Designing a minibinder against pilin

The target is pilin from Pseudomonadota.

Target sequence: MKHPLTLALAFVSLSSAIAMADATVQIVNQSGWELHEIYFSPASQDNWGEDHLGEDVLEQGDSLTLTGVESGNWDIRLVDEDGDECTLEDVHITESEQWVVTEDDLLGCQAATD

Starting binder sequence: QKPYNGAAKEESEKEGEALIKRMSAEKLKEFRNFARNFLKSGEKFALFVVDGRPYRFTKRQAAYLLEPALRIEKQ

Modelled complex:
């Protein structure tokens, strides 16, 4: 004798009324360096636009949250306290995520960025 | 590699109001949720994307743009 599974109805009744929310990306600086400039631009855009840190510095342990990110490819540029650049092109973003920038991530990116 | 553009400085309150005026009702709801969350956070500033472009907001700007009465005074 087998029991019918009673879980089948749970999948449908909790449809998200806000399913169209764009992504939120949090950049957390754990690199050991200060970040002095951050650029964030759609990959389709032909220029970086403005530095988003302005007068501020993203210190070790600090974070910056970007909300309303449409699904797609994005270009990201970080400049640290020594002026060393890390550029990531065509970063595919489809869901909210946290990017913890480690020392290895930053240095590796800078080495790949000329 | 993208060429650098002449950088605009911090977004003004006037620029924030113009941005809100262009938003759809759904995007505006998203913005208000963003602003409320940002005001509760420990971050000094945050970014919100409109039409594929990130805009920078301080806590003062976010608080200003959440107040419905302020839009009447700014006309």

All structures and binding changes here are computed by a model, not measured.

Is changing the binder's Lys2 to Gln and Tyr4 to Val bad news for binding? Lys2 lies along the target's Ser41 to Trp48 stretch and forms a salt bridge with its Asp75, while Tyr4 contacts the target's Trp48, Arg77 and Glu85. The predicted news is neutral, so the starting design remains the reference, the one to beat. Neither new residue keeps a steady contact, and the binder shifts position, which may offset the loss.

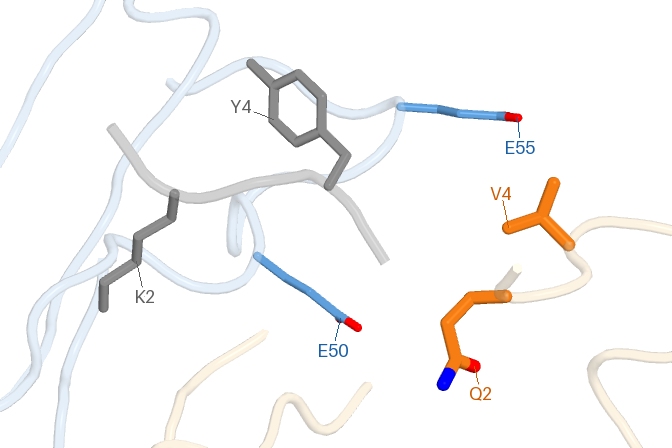
Lys2 to Gln and Tyr4 to Val near target Glu50 and Glu55, with the old binder overlaid on the new pose, old side chains gray, new ones orange and target residues blue. Each close-up shows one of several predicted models, with close polar atoms joined by dashes; a bond that most other predictions lack is treated as absent in the text.

The binder's Leu47 rests against the target's His52, Leu64 and Leu66, and its backbone pairs with the target strand at Thr65 and Thr67. If Leu47 to Ala is made, does binding suffer? Yes, predicted binding suffers badly, and the model finds no convincing placement for the binder. Alanine is probably too small to cover this largely hydrophobic patch and support the strand pairing.

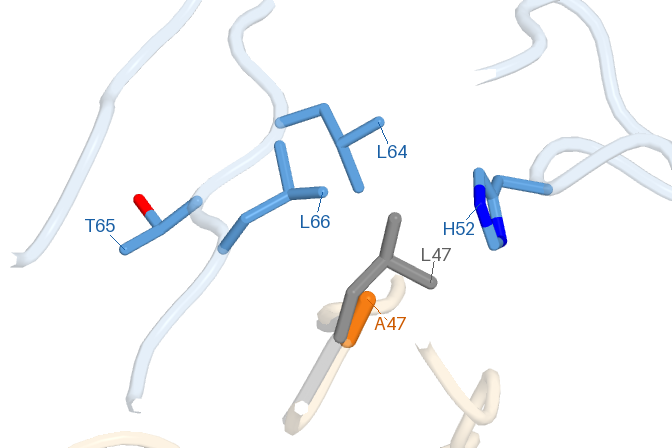
Leu47 to Ala beside target His52, Leu64, Thr65 and Leu66.

How would you describe the impact of Pro3 to Lys with Ala46 to Thr? The binder's Pro3 makes a backbone hydrogen bond with target Trp48, and its Ala46 only grazes target Leu64 and Thr65. Negative, the model predicts. Thr46 gains a hydrogen bond to the backbone of target Thr65, but Lys3 loses the bond Pro3 made, and the binder's Asp51 comes near the like-charged target Glu70. Proline's rigidity may help align the loop, though the substitutions cannot be judged separately.

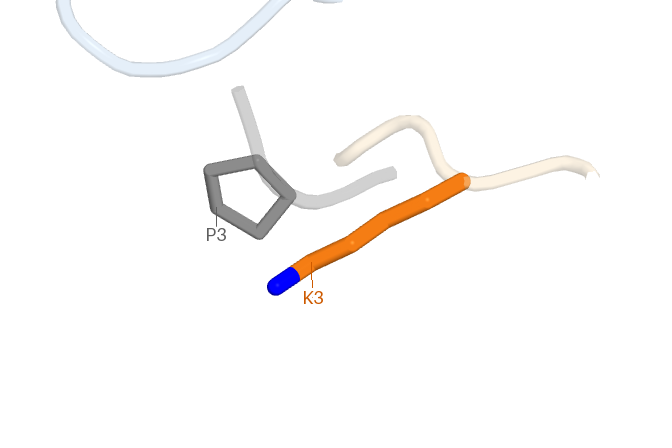
Pro3 to Lys, with the old binder overlaid on the new pose and no target residue near enough to draw.

The binder's Phe45, in a loop, lies against target Leu53, Asp56 and Leu64. Relative to the reference, is the Phe45 to Ala design a tighter or a looser binder? Neither: predicted affinity is about the same, and the reference stays. Ala45 hardly reaches the target, but the binder's Lys44 gains a salt bridge with target Asp62, which may compensate for the missing ring.

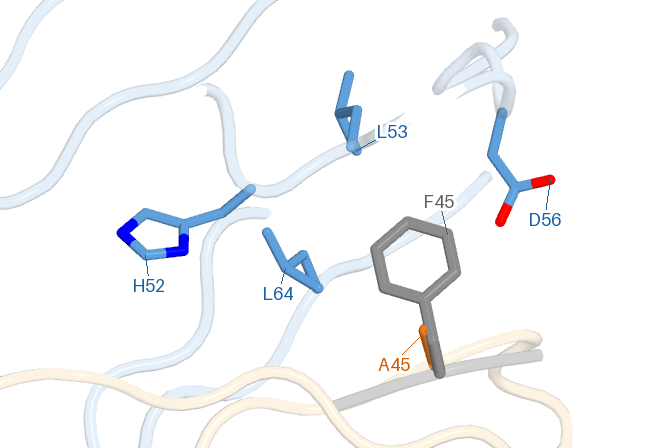
Phe45 to Ala beside target His52, Leu53, Asp56 and Leu64.

Do Gln1 to Lys and Glu43 to Asn spell trouble for binding? The binder's Gln1 just brushes target Glu89, while its loop residue Glu43 hydrogen bonds to target Gln26, Ser63 and Thr65. Yes, predicted binding falls sharply. Lys1 makes only glancing contacts, and Asn43 keeps none of those hydrogen bonds. The likelier cause is that asparagine, shorter and uncharged, cannot reach across this polar cluster.

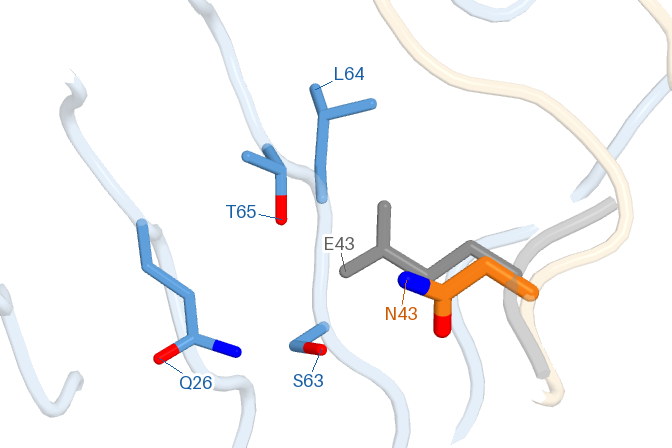
Glu43 to Asn beside target Gln26, Ser63, Leu64 and Thr65.

Would binding suffer with Asn5 to Ala, Lys27 to Ser, Leu47 to Tyr and Pro54 to His? In the binder, Asn5 grazes target Gly49, Lys27 forms a salt bridge with target Asp22, Leu47 covers the hydrophobic patch, and Pro54 sits on target Phe40 and His52. Yes, severely in the prediction, which yields no reliable complex. Larger, more polar rings at 47 and 54 may crowd the patch, but no single substitution can be blamed.

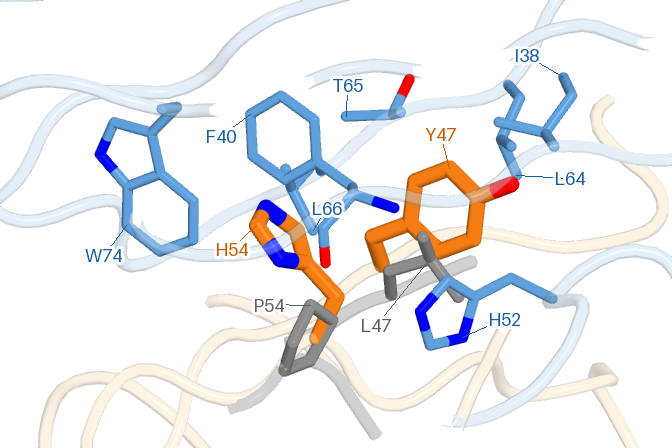
Leu47 to Tyr and Pro54 to His, overlaid on the earlier pose, among target Phe40, His52, Leu64, Leu66 and Trp74.

What is the impact of Asn5 to Gly alone, at a binder loop position that only skims target Gly49? Positive, by the model's estimate, and this design becomes the reference. Gly5 has no steady contact with the target, so contacts do not explain the gain. Glycine may let the loop adopt a more comfortable backbone shape.

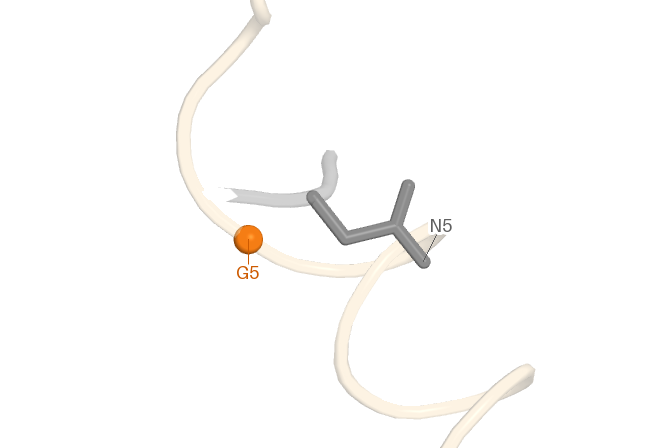
Asn5 to Gly, with the old binder overlaid on the new pose and no target residue near enough to draw.

Is a design with Glu30 to Gly, Phe34 to Trp, Lys44 to Glu and Phe48 to Tyr tighter or looser than the reference? The binder's Glu30 lies against the like-charged target Asp22, both phenylalanines rest on target Thr67, and Lys44 brushes target Val57 and Asp62. Much looser, as modelled. Both new rings keep touching target Thr67, and Trp34 adds a hydrogen bond to it, while Gly30 loses contact. However, Glu44 sits near target Asp56, and the binder's Lys27 lets go of target Asp22 and Gly68. That repulsion and those losses may outweigh a new salt bridge from binder Lys9 to target Asp56.

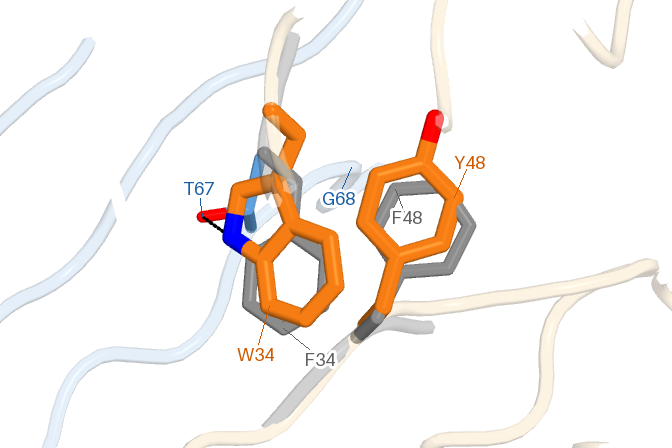
Phe48 to Tyr and Phe34 to Trp beside target Thr67 and Gly68.

Arg56, on the binder's second strand, hydrogen bonds to the backbone of target His52 and forms a salt bridge with target Asp56. Is Arg56 to Asn bad news? Yes, very bad news for predicted binding. Asn56 keeps the hydrogen bond but not the salt bridge, and the binder's Glu43 loses its packing against target Thr65. A long, positively charged side chain appears to be what this acidic target loop needs.

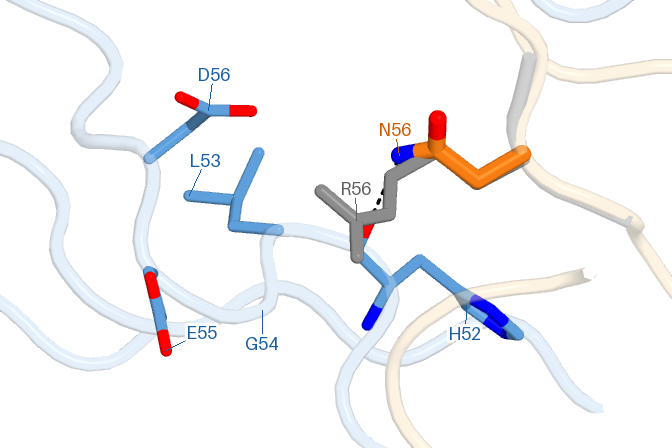
Arg56 to Asn beside the target loop from His52 to Asp56.

If Pro54 to Leu is made, where the binder meets target Phe40 and His52, does binding suffer? Yes, it is predicted to weaken. Leu54 keeps both contacts and also reaches target Leu66 and Trp74, but the binder's Arg56 loses its hydrogen bond to target His52. The extra bulk may nudge the strand out of place, so touching more residues need not mean fitting better.

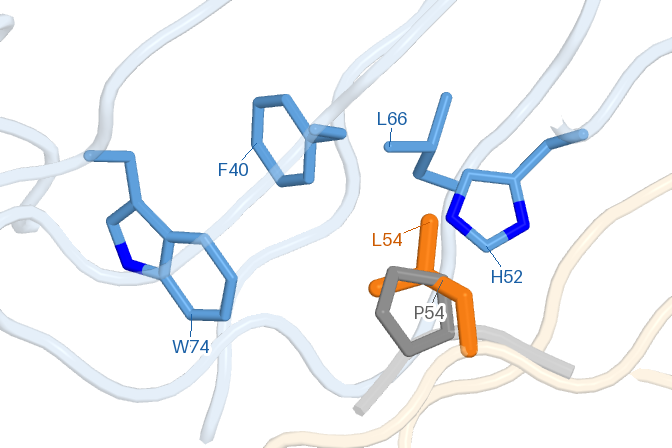
Pro54 to Leu among target Phe40, His52, Leu66 and Trp74.

How would you rate the combined effect of Lys29 to Glu, Glu30 to Arg, Ala46 to Gly and Leu47 to Ala? In the binder, Lys29 has no steady contact, Glu30 adjoins target Asp22, Ala46 skims the target strand, and Leu47 fills the hydrophobic patch. Strongly negative, the model suggests, with no dependable binding position. Leu47 to Ala did as much alone, so it probably masks whatever the others do.

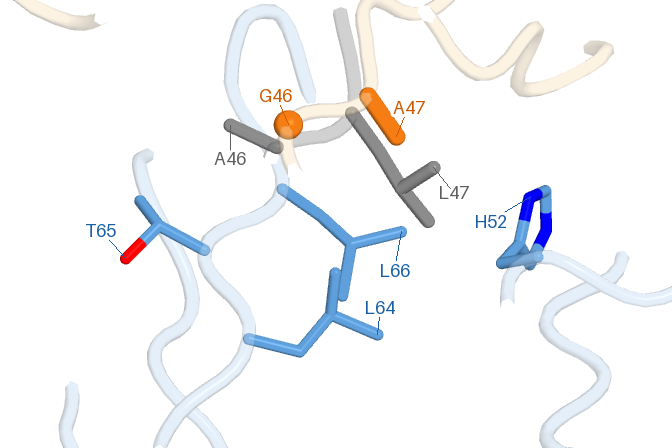
Leu47 to Ala and Ala46 to Gly beside target His52, Leu64, Thr65 and Leu66.

Do Ala8 to Ser, Ala18 to Lys, Ala46 to Gln and Leu47 to Ala make a tighter or a looser binder? The binder's Ala8 and Ala18 have no lasting contact, while its Ala46 and Leu47 run along the target strand. Far looser, by prediction, and again the binder cannot be placed with confidence. The other substitutions apparently cannot make up for the missing leucine.

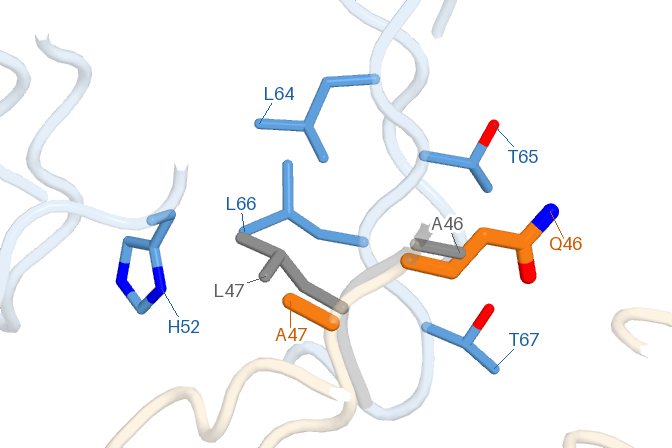
Leu47 to Ala and Ala46 to Gln beside target His52 and Leu64 through Thr67.

Is there any harm in Phe45 to Tyr, Val49 to Asn, Gly52 to Met and Pro54 to Asn? The binder's Val49 pairs with the backbone of target Thr67 and touches target Gly68 and Val69. Its Phe45 leans on target Leu53, Asp56 and Leu64, its Gly52 grazes target Pro42, Glu70 and Trp74, and its Pro54 meets target Phe40 and His52. Yes, predicted binding drops steeply, and no trustworthy complex emerges. Polar amides at 49 and 54 probably suit this greasy surface poorly, although neither is tested alone.

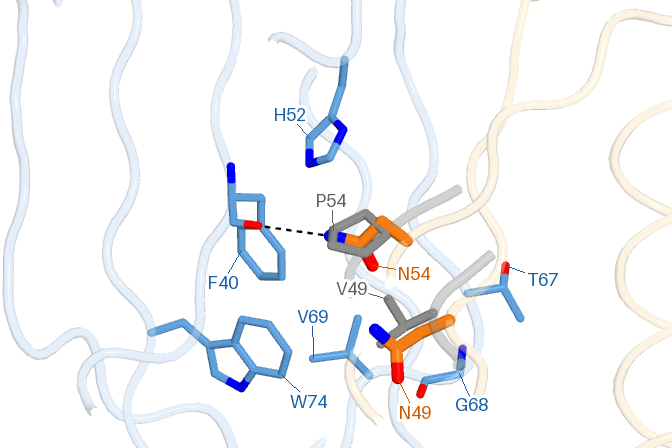
Val49 to Asn and Pro54 to Asn among target Phe40, His52, Thr67, Val69 and Trp74.

In the current reference, the binder's loop residues Tyr4 and Glu11 have no steady target contact. Would Tyr4 to Arg with Glu11 to Leu make binding suffer? No, it is actually predicted to improve, and both substitutions join Gly5 in the new reference. Arg4 lies against target Tyr39, Trp48 and Arg77 and forms a salt bridge with target Glu85, while Leu11 makes no steady contact. The binder's Gly6 gains a backbone hydrogen bond with target Asp51, and its Ala7 and Ala8 settle onto the same target loop. Arginine stacks well on aromatic rings and may pin this segment down despite the like charge of target Arg77, though Leu11 could contribute indirectly.

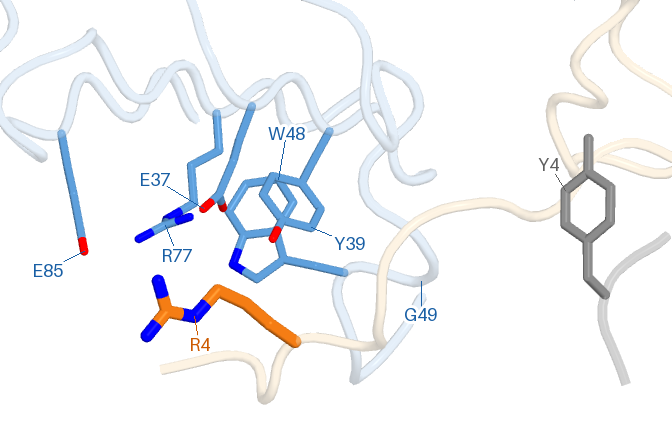
Tyr4 to Arg near target Tyr39, Trp48, Arg77 and Glu85, with the old binder overlaid on the new pose.

How would you describe the impact of Pro3 to Thr, Gly6 to Asp, Phe34 to Tyr and Ala46 to Tyr? In the binder, Pro3 contacts target Asn47 and Trp48, Gly6 bonds to target Asp51, Phe34 rests on target Thr67, and Ala46 skims the target strand. Very negative, in the prediction. Thr3 and Tyr34 add hydrogen bonds, and Tyr46 reaches target Thr67. Yet Asp6 loses the backbone bond, Gly5 loses one it had acquired with target Gly49, and Arg4 leaves target Tyr39 and Trp48. Aspartate facing the acidic target Glu50 and Asp51 may peel the segment away.

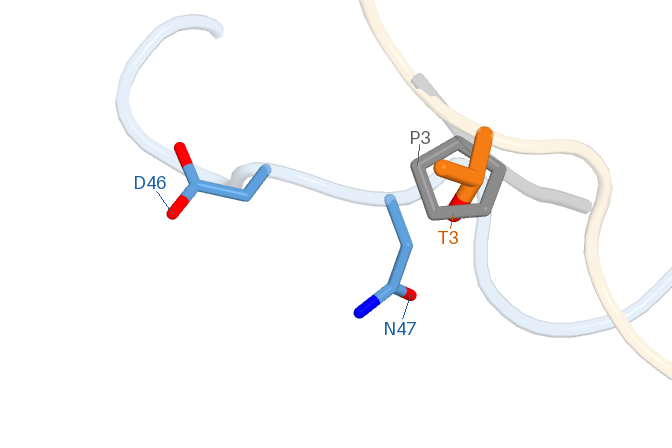
Pro3 to Thr beside target Asp46 and Asn47.

Relative to the reference, is a design with Lys14 to Glu, Ala46 to Ser, Ala63 to Arg and Pro68 to Ile tighter or looser? The binder's Ala46 brushes target Leu64 and Thr65, and the other three sit in helices without steady target contact. Tighter, the model predicts, and all four are kept. Ser46 hydrogen bonds to the backbone of target Thr65, while the helix positions stay out of contact. That bond may help, but Thr46 made it too in a design that fared worse. The helix substitutions, such as removing a proline, may also steady the fold.

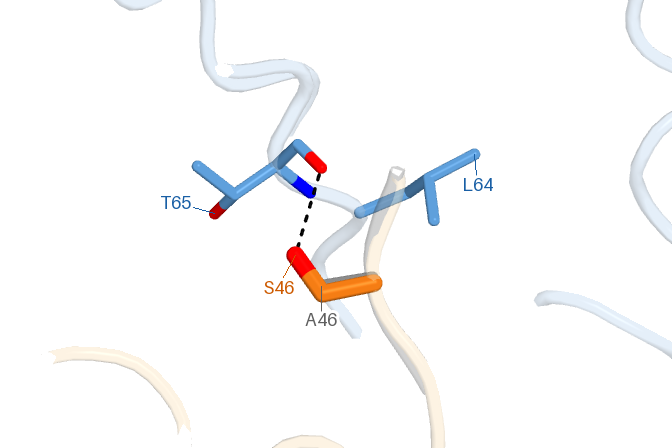
Ala46 to Ser beside target Leu64 and Thr65.

This last design is the best overall and is predicted to bind far better than the start. It carries Tyr4 to Arg, Asn5 to Gly, Glu11 to Leu, Lys14 to Glu, Ala46 to Ser, Ala63 to Arg and Pro68 to Ile.

Final binder sequence: QKPRGGAAKELSEEEGEALIKRMSAEKLKEFRNFARNFLKSGEKFSLFVVDGRPYRFTKRQARYLLEIALRIEKQ

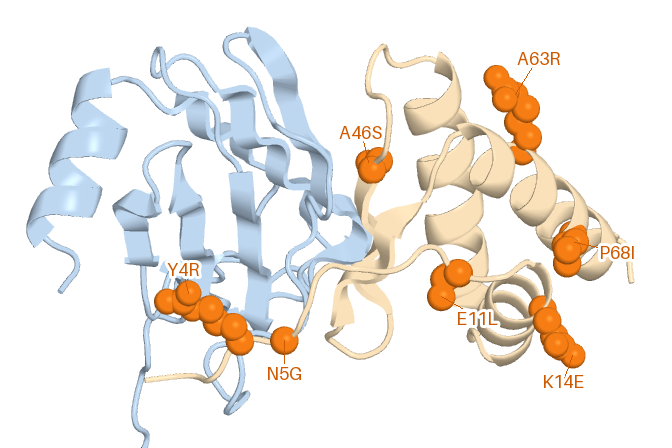
The final complex, with the target pale blue, the binder pale orange and side chains that differ from the start as orange spheres.

The predictions favor a binder strand paired with the target's Thr65 and Thr67, with leucine at binder position 47 covering target Phe40, His52, Leu64 and Leu66. Compact, nonpolar Val49 and Pro54 complete the binder's core contacts. Two long, charged binder side chains flank them: Glu43 for target Gln26, Ser63 and Thr65, and Arg56 for target Asp56. Serine fits at binder position 46, and the ring at 45 appears dispensable.

The predictions also favor an N-terminal binder segment lying along the target's Trp48 loop, with proline at 3, arginine at 4 and glycines at 5 and 6, although only Gly5 is tested alone. They argue against shrinking the binder's Leu47, enlarging its Pro54, or trading its Glu43 or Arg56 for a short neutral residue. More tentatively, they disfavor polar groups on the hydrophobic patch and new acidic residues facing the target's acidic loop.